# Side-chain changes in a minibinder against a tetratricopeptide repeat protein

Target, a tetratricopeptide repeat protein from Rotaria magnacalcarata: MYNNIGTVFCQMNDFSNVCLYYEKSLAIKKKILPLNHPSLASTFNNLAEISFKRGDYEDALRQFLEVLHIDLRTLPPYHTSLANTYHNIGFIQMEQKHYVQALENITKALDIAKKSNHPDMHEYQKLIDTIVGVMIIK

Starting binder: FLDEIEKAKDTKIQIKILLQIMKFILKFLKKSGSEDNKENYKAFKKLYKKGKKALKKNDPDSLRKIAKELYEFMESSGVLEEIKEYYRQ

In silico complex, binder last:
């Protein structure tokens, strides 16, 4: 229930209320679900997206790392969701100017995308090229 | 910046990052079309092939050798300075 309310507030751009409802949803889910349940990963992902939109990059990274932790234990090795999560982590690290860490994670996303025939393979390669260019030029 | 690549968490990822850097440089050299860059392209393409072999071996000595060769080629060819000048405009 709290995830649905959080989605409505995101559409209204009320990030503070969205974060509150997702945090309450997370607290309830931790009481009734196993630690690696996919619904926990979904809630962490929604929190991470809001944290990113707010510019709270450290929070967004922490929350996407929780998603990654769950997904690595519950999904097949080349599942497209893993590629998406690695990409999101790398993109935030690029915004933080942590370029080597960003390349590390987006390269993992590209590796998964190639093996799963992910539709975003080209976008991952373009992002890698952008980061390499910035590293060379700076 | 090659020193920062050595800080990545494992050898396989470090080699993959080096390969992405070489791929970027190869794309630049191919677009430039100058005679000097044709020779540099051929040399970097050979290094890229060595890097792909190093990825299959996935060992620290192969990584260090490829990183050293990449550094030496970038210094002797002047390709980094050409890339920087092109994008500064």
């Amino acid at each position: 229930m709290y995830n649905n309310i959080g989605t409505v507030f995101c559409q209204m751009n009320d990030f503070s209320n969205v974060c509150l409802y997702y945090e309450k949803s997370l607290a309830i889910k931790k009481k009734i679900l196993p630690l690696n349940h996919p619904s926990l990963a979904s809630t962490f992902n929604n929190l991470a997206e809001i944290s990113f939109k707010r510019g709270d990059y450290e929070d967004a990274l922490r929350q996407f790392l929780e998603v990654l932790h769950i997904d690595l234990r519950t999904l097949p090795p080349y599942h497209t969701s893993l590629a998406n999560t690695y990409h999101n982590i790398g993109f935030i690290q690029m915004e933080q100017k942590h370029y080597v860490q960003a390349l590390e994670n987006i390269t993992k996303a590209l590796d998964i995308a190639k093996k799963s025939n992910h539709p975003d393979m080209h976008e991952y390669q373009k992002l890698i090229d952008t980061i390499v260019g910035v590293m060379i030029i700076k | 910046f090659l020193d920062e690549i050595e800080k990545a968490k494992d050898t396989k990822i470090q080699i993959k990052i080096l390969l992405q850097i070489m791929k970027f440089i190869l794309k630049f050299l191919k677009k430039s079309g100058s005679e000097d860059n044709k020779e540099n392209y051929k040399a970097f393409k050979k290094l890229y092939k060595k890097g792909k072999k190093a990825l299959k071996k996935n060992d620290p000595d192969s990584l260090r050798k490829i990183a050293k060769e990449l550094y030496e080629f970038m210094e002797s060819s002047g390709v980094l300075e050409e890339i920087k000048e092109y994008y500064r405009q």

All structures and shifts in binding were predicted by computation, and none was confirmed by measurement.

## Trial 1: Q20E, L80F, I83M

With Q20E, L80F and I83M, predicted affinity fell below that of the starting binder, the first template. In binder helix 2, Glu20 kept glutamine's hydrogen bond to target Gln125 but brought a negative charge near target Asp129, probably causing repulsion. In helix 5, Phe80 and Met83 touched target Ile136, like their predecessors.

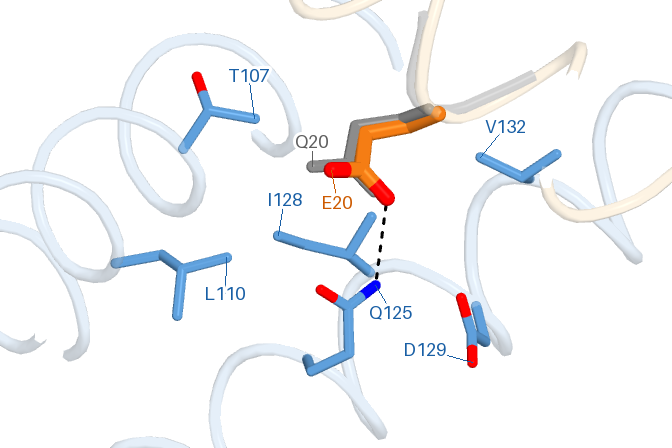
Q20E near target Gln125, Ile128 and Asp129, with the old side chain gray, the new one orange and target residues blue. Each close-up shows one of several predicted models, with close polar atoms joined by dashes; the text follows the consensus of the predictions, so the two can differ.

## Trial 2: K9I, K16Q, R88Y

Relative to the template, K9I, K16Q and R88Y weakened the modelled interaction. Binder Gln16 still lay against target Thr107 but, being neutral, lost lysine's salt bridge to target Asp111. Neither Ile9 nor Tyr88 offered a lasting target contact in return.

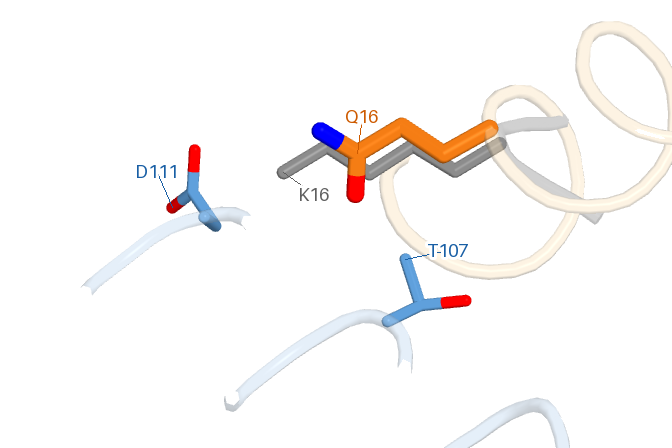
K16Q beside target Thr107 and Asp111.

## Trial 3: Q20K, I25S, E39I

In simulations, the Q20K, I25S, E39I variant was predicted to bind far less favorably than the template. Binder Lys20 left target Gln125 and Ile128 for Leu103, Ser25 grazed target Ile136, and position 39 stayed off the interface. The binder shifted and lost its salt bridge to target Asp111, perhaps because lysine suited the largely nonpolar patch poorly.

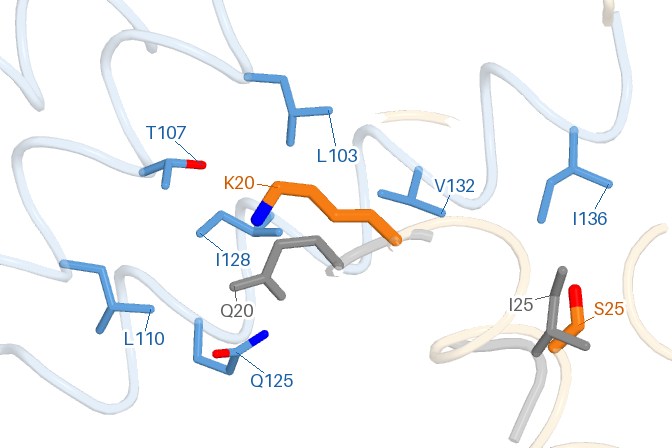
Q20K and I25S with target Leu103, Gln125, Ile128 and Ile136.

## Trial 4: K16Y, I17V, F24V

Predicted affinity for K16Y, I17V and F24V was compromised. Binder Phe24 had spanned target Asp129, Val132, Gly133 and Ile136, whereas the smaller valine reached only Asp129 and Val132, probably burying less surface. Tyr16 also forfeited the bridge to target Asp111, although Val17 added contact with target Val100.

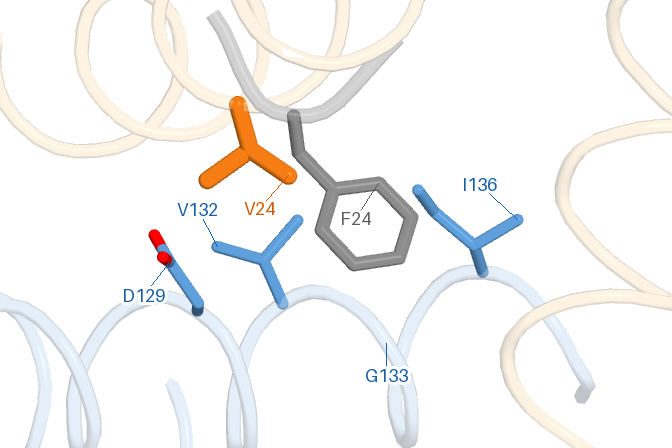
F24V facing target Asp129, Val132, Gly133 and Ile136.

## Trial 5: K27R, L80Y, K84A

K27R, L80Y and K84A were expected to lower affinity. Binder Arg27 preserved a salt bridge with target Asp129, and Tyr80 still met target Ile136. Ala84, lacking lysine's long chain, scarcely reached target Ile137. That thinner packing may have mattered, as may the loss of binder Lys16's salt bridge.

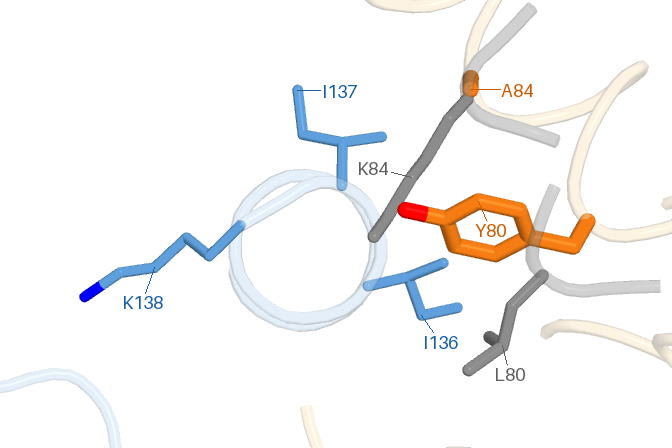
L80Y and K84A near target Ile136 and Ile137.

## Trial 6: E4M, I13R, L80N

As a result of E4M, I13R and L80N, predicted affinity declined. In binder helix 1, Glu4 had only brushed target Val100, while Met4 settled against Val100, Met135 and Lys138. However, Arg13 touched target Glu104 without forming a salt bridge, and polar Asn80 let go of target Ile136. Giving up the nonpolar side chains at 13 and 80 may have outweighed the added packing.

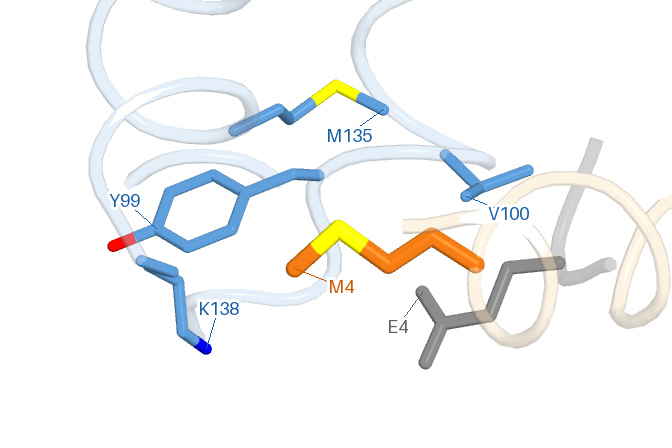
E4M with target Val100, Met135 and Lys138.

## Trial 7: E4L, I17D, Y87N

Compared with the template, E4L, I17D and Y87N made the predicted interaction far weaker. No reliable binding arrangement emerged, so the new contacts were unknown. Binder Ile17 had rested on target Leu103 and Tyr87 on target Ile137, greasy surfaces that a charged aspartate and a short, polar asparagine would probably cover poorly.

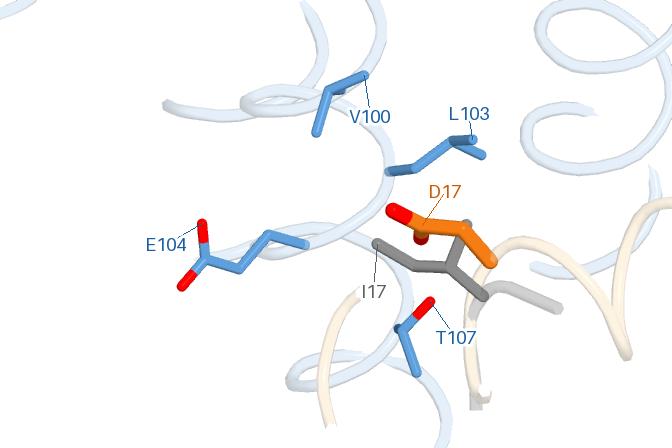
I17D, laid onto the template's pose, near target Val100, Leu103 and Glu104.

## Trial 8: E4V, I13K, K16Y

The modelled E4V, I13K, K16Y variant bound less favorably than the template. Binder Val4 met target Met135, and Lys13 stayed against target Glu104. Tyr16 traded the bridge to target Asp111 for contact with Leu103 and a hydrogen bond to Thr107. The binder moved, possibly to accommodate the ring, and Ile17, Gln20 and Leu80 each lost nonpolar packing.

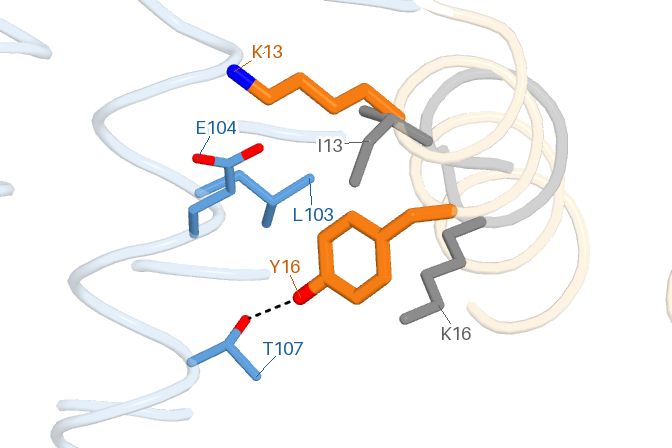
K16Y and I13K near target Leu103, Glu104 and Thr107, with the old binder laid onto the new pose.

## Trial 9: K9E, I17Y, F24R

For K9E, I17Y and F24R, computed affinity was severely compromised. The complex could not be modelled with confidence. Arginine at binder position 24 may have been costly to bury against target Val132 and Ile136, and Tyr17 may have been too bulky beside target Leu103.

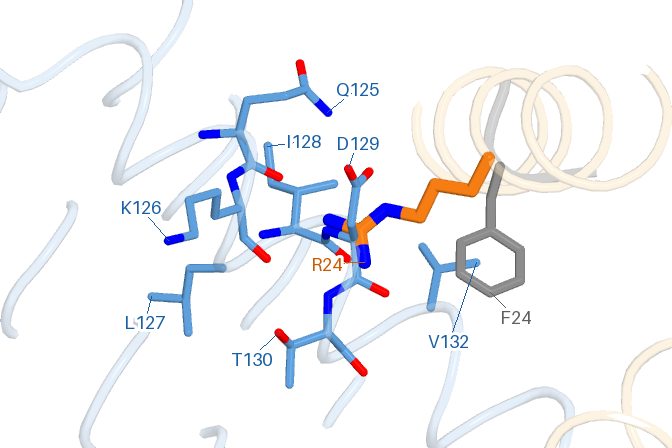
F24R, laid onto the template's pose, near target Ile128, Asp129 and Val132.

## Trial 10: K16L, S34T, K84R

K16L, S34T and K84R were expected to raise affinity, and this variant became the template. Binder Leu16 lay against target Thr107 and Asp111, while binder Lys12 took over the salt bridge, despite nearing target Lys115. No such handover had accompanied glutamine or tyrosine at position 16. Arg84 kept contact with target Ile137 and added a hydrogen bond to the Ile136 backbone. Loop residue Thr34 stayed off the interface. Positions 16 and 84 were both plausible sources of the gain.

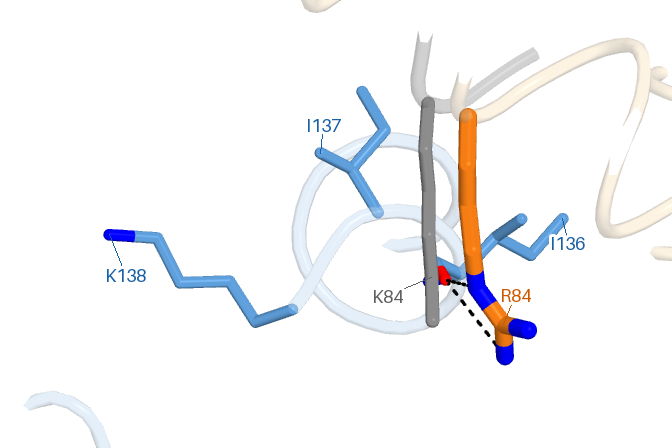
K84R beside target Ile136, Ile137 and Lys138.

## Trial 11: F1H, F24R, R84Q

With F1H, F24R and R84Q, much predicted affinity was lost. Binder Arg24 retained only target Ile136 from phenylalanine's broad footprint and formed no bridge with Asp129. His1 lost target Ile136, and Gln84 kept the backbone hydrogen bond but lost target Ile137. All three changes thus uncovered nonpolar surface, a likely cause.

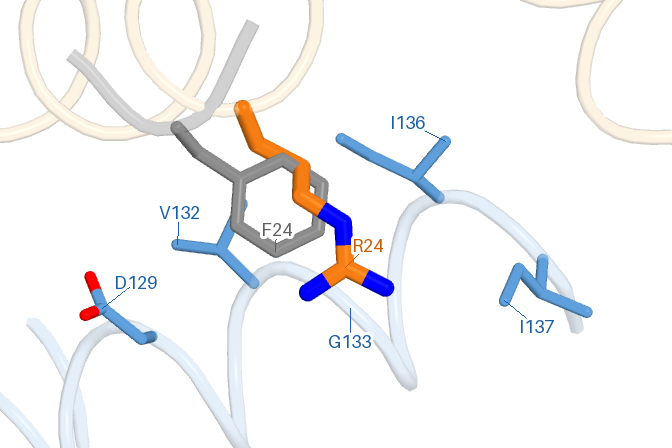
F24R facing target Asp129, Val132, Gly133 and Ile136.

## Trial 12: F1L, K27M, Y87W

Relative to the template, F1L, K27M and Y87W weakened the computed interaction. Binder Leu1 held target Met135 but no longer reached Ile136. Neutral Met27 could not keep the salt bridge to target Asp129, and the larger Trp87 found no partner beyond target Ile137. Nothing evidently repaid the losses.

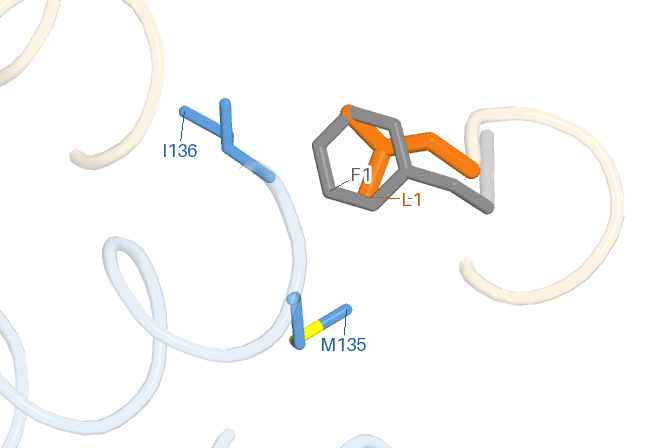
F1L beside target Met135 and Ile136.

## Trial 13: E4K, Q20Y, L80I

In simulations, the E4K, Q20Y, L80I variant was predicted to bind more favorably than the template, which it replaced. Binder Tyr20 gave up the hydrogen bond to target Gln125 and lay across Thr107 and Ile128. Lys4 still touched target Val100, while Ile80 only skimmed target Ile136. Elsewhere, binder Ile21 reached target Met135, Phe24 reached Ile137, and Arg84 also bonded to the Met135 backbone. Binder Lys27 lost its bridge to target Asp129, suggesting that broader packing could outweigh polar contacts, though no change was tested alone.

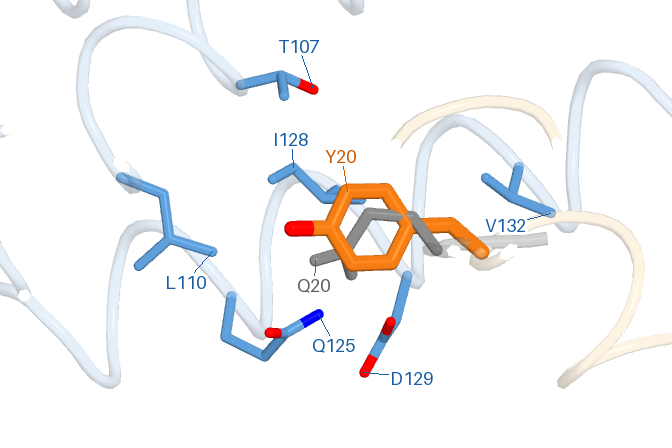
Q20Y among target Thr107, Gln125 and Ile128.

## Trial 14: Y20K, S62K, Y71Q

Modelled affinity for Y20K, S62K and Y71Q was heavily compromised. Binder Lys20 kept target Ile128 but lost Thr107, and the binder shifted, breaking Lys12's bridge to target Asp111. Positions 62 and 71, in helix 4, had no stable target contact before or after, so any effect of theirs was probably indirect.

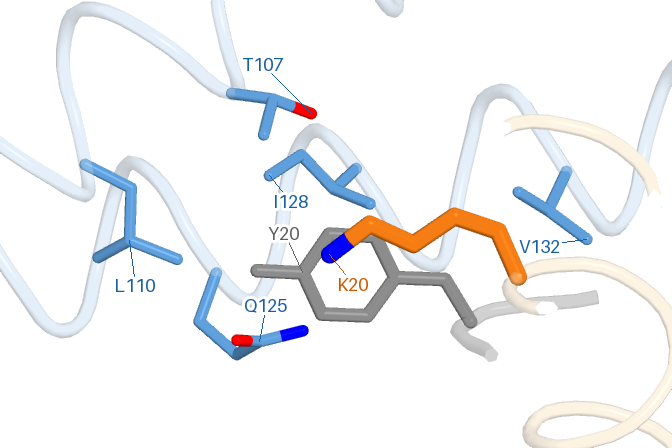
Y20K with target Thr107, Gln125 and Ile128.

## Trial 15: I21M, F24D, Y87F

I21M, F24D and Y87F were expected to lower affinity sharply. No dependable model of the complex resulted. The likeliest cause was binder Asp24, which would put a short, charged group against target Val132 and Ile136, close to the like-charged Asp129. The milder changes at 21 and 87 could not be judged separately.

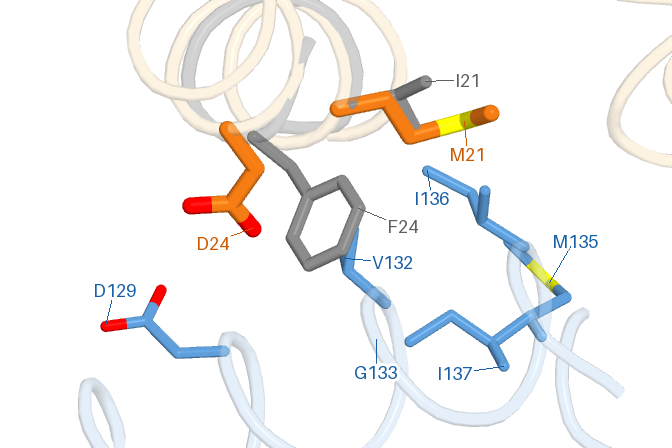
F24D and I21M, laid onto the template's pose, near target Asp129, Val132, Met135 and Ile136.

## Trial 16: K12E, I13K, I21V

As a result of K12E, I13K and I21V, predicted affinity dropped steeply. Reversing the charge at binder position 12 removed the bridge to target Asp111. Binder Ile13 had covered target Glu104, Thr107 and Lys108, but lysine touched only Glu104. Shorter Val21 exchanged target Val132 and Met135 for Ile136. Together these probably loosened helix 2's grip.

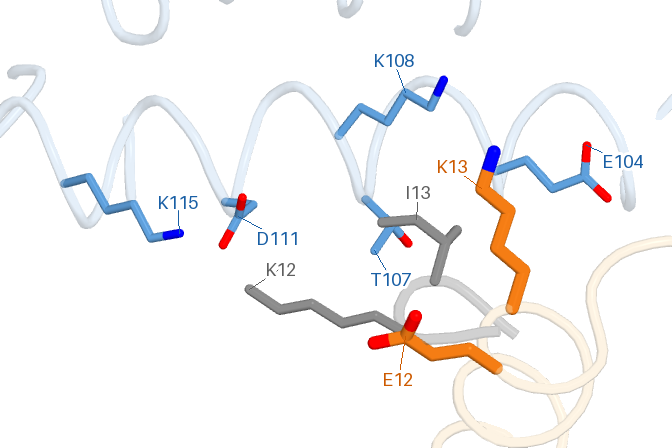
I13K and K12E near target Glu104, Thr107, Lys108, Asp111 and Lys115.

## Trial 17: D3N, K12N, Y20K

Against the template, D3N, K12N and Y20K made the predicted interaction weaker. Binder Asn12 lost the bridge to target Asp111, Lys20 again lost target Thr107, and position 3 remained off the interface. The decline was smaller than in trial 14, so Y20K alone probably did not explain that larger drop.

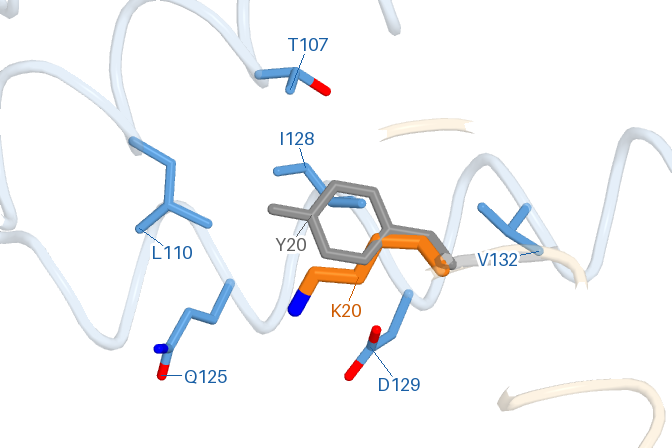
Y20K beside target Thr107, Ile128 and Asp129.

## The final template

The best design came from trial 13 and carried E4K, K16L, Q20Y, S34T, L80I and K84R. It was predicted to bind far better than the starting binder, with a confidently modelled interface.

Final binder: FLDKIEKAKDTKIQILILLYIMKFILKFLKKSGTEDNKENYKAFKKLYKKGKKALKKNDPDSLRKIAKELYEFMESSGVIEEIREYYRQ

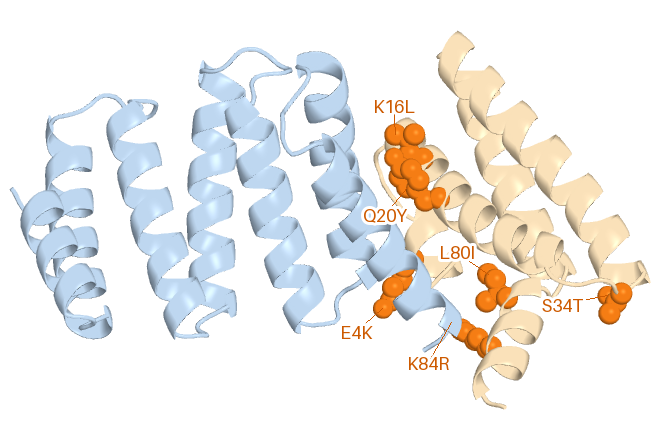
The whole final complex, with the target pale blue, the binder pale orange and side chains that differ from the start as orange spheres.

## What the target wants from a binder

The predictions favored nonpolar coverage of the target's helices, chiefly by binder helix 2. Phe24 covered target Val132, Gly133, Ile136 and Ile137, and isoleucines at 13, 17 and 21 packed along target Leu103, Glu104, Thr107, Val132 and Met135. Compact Leu16 and aromatic Tyr20 met target Thr107. Binder Phe1, Ile83 and Tyr87 added packing around target Met135 to Ile137.

Among charged residues, the predictions favored a lysine within reach of target Asp111, finally at binder position 12, and arginine at 84, able both to pack and to hydrogen-bond to the target backbone.

They disfavored variants with charges at binder positions 13, 17, 20 or 24, a small side chain at 24 or 84, or a ring at 16 or 80. Because changes always came in groups, these preferences remained inferences.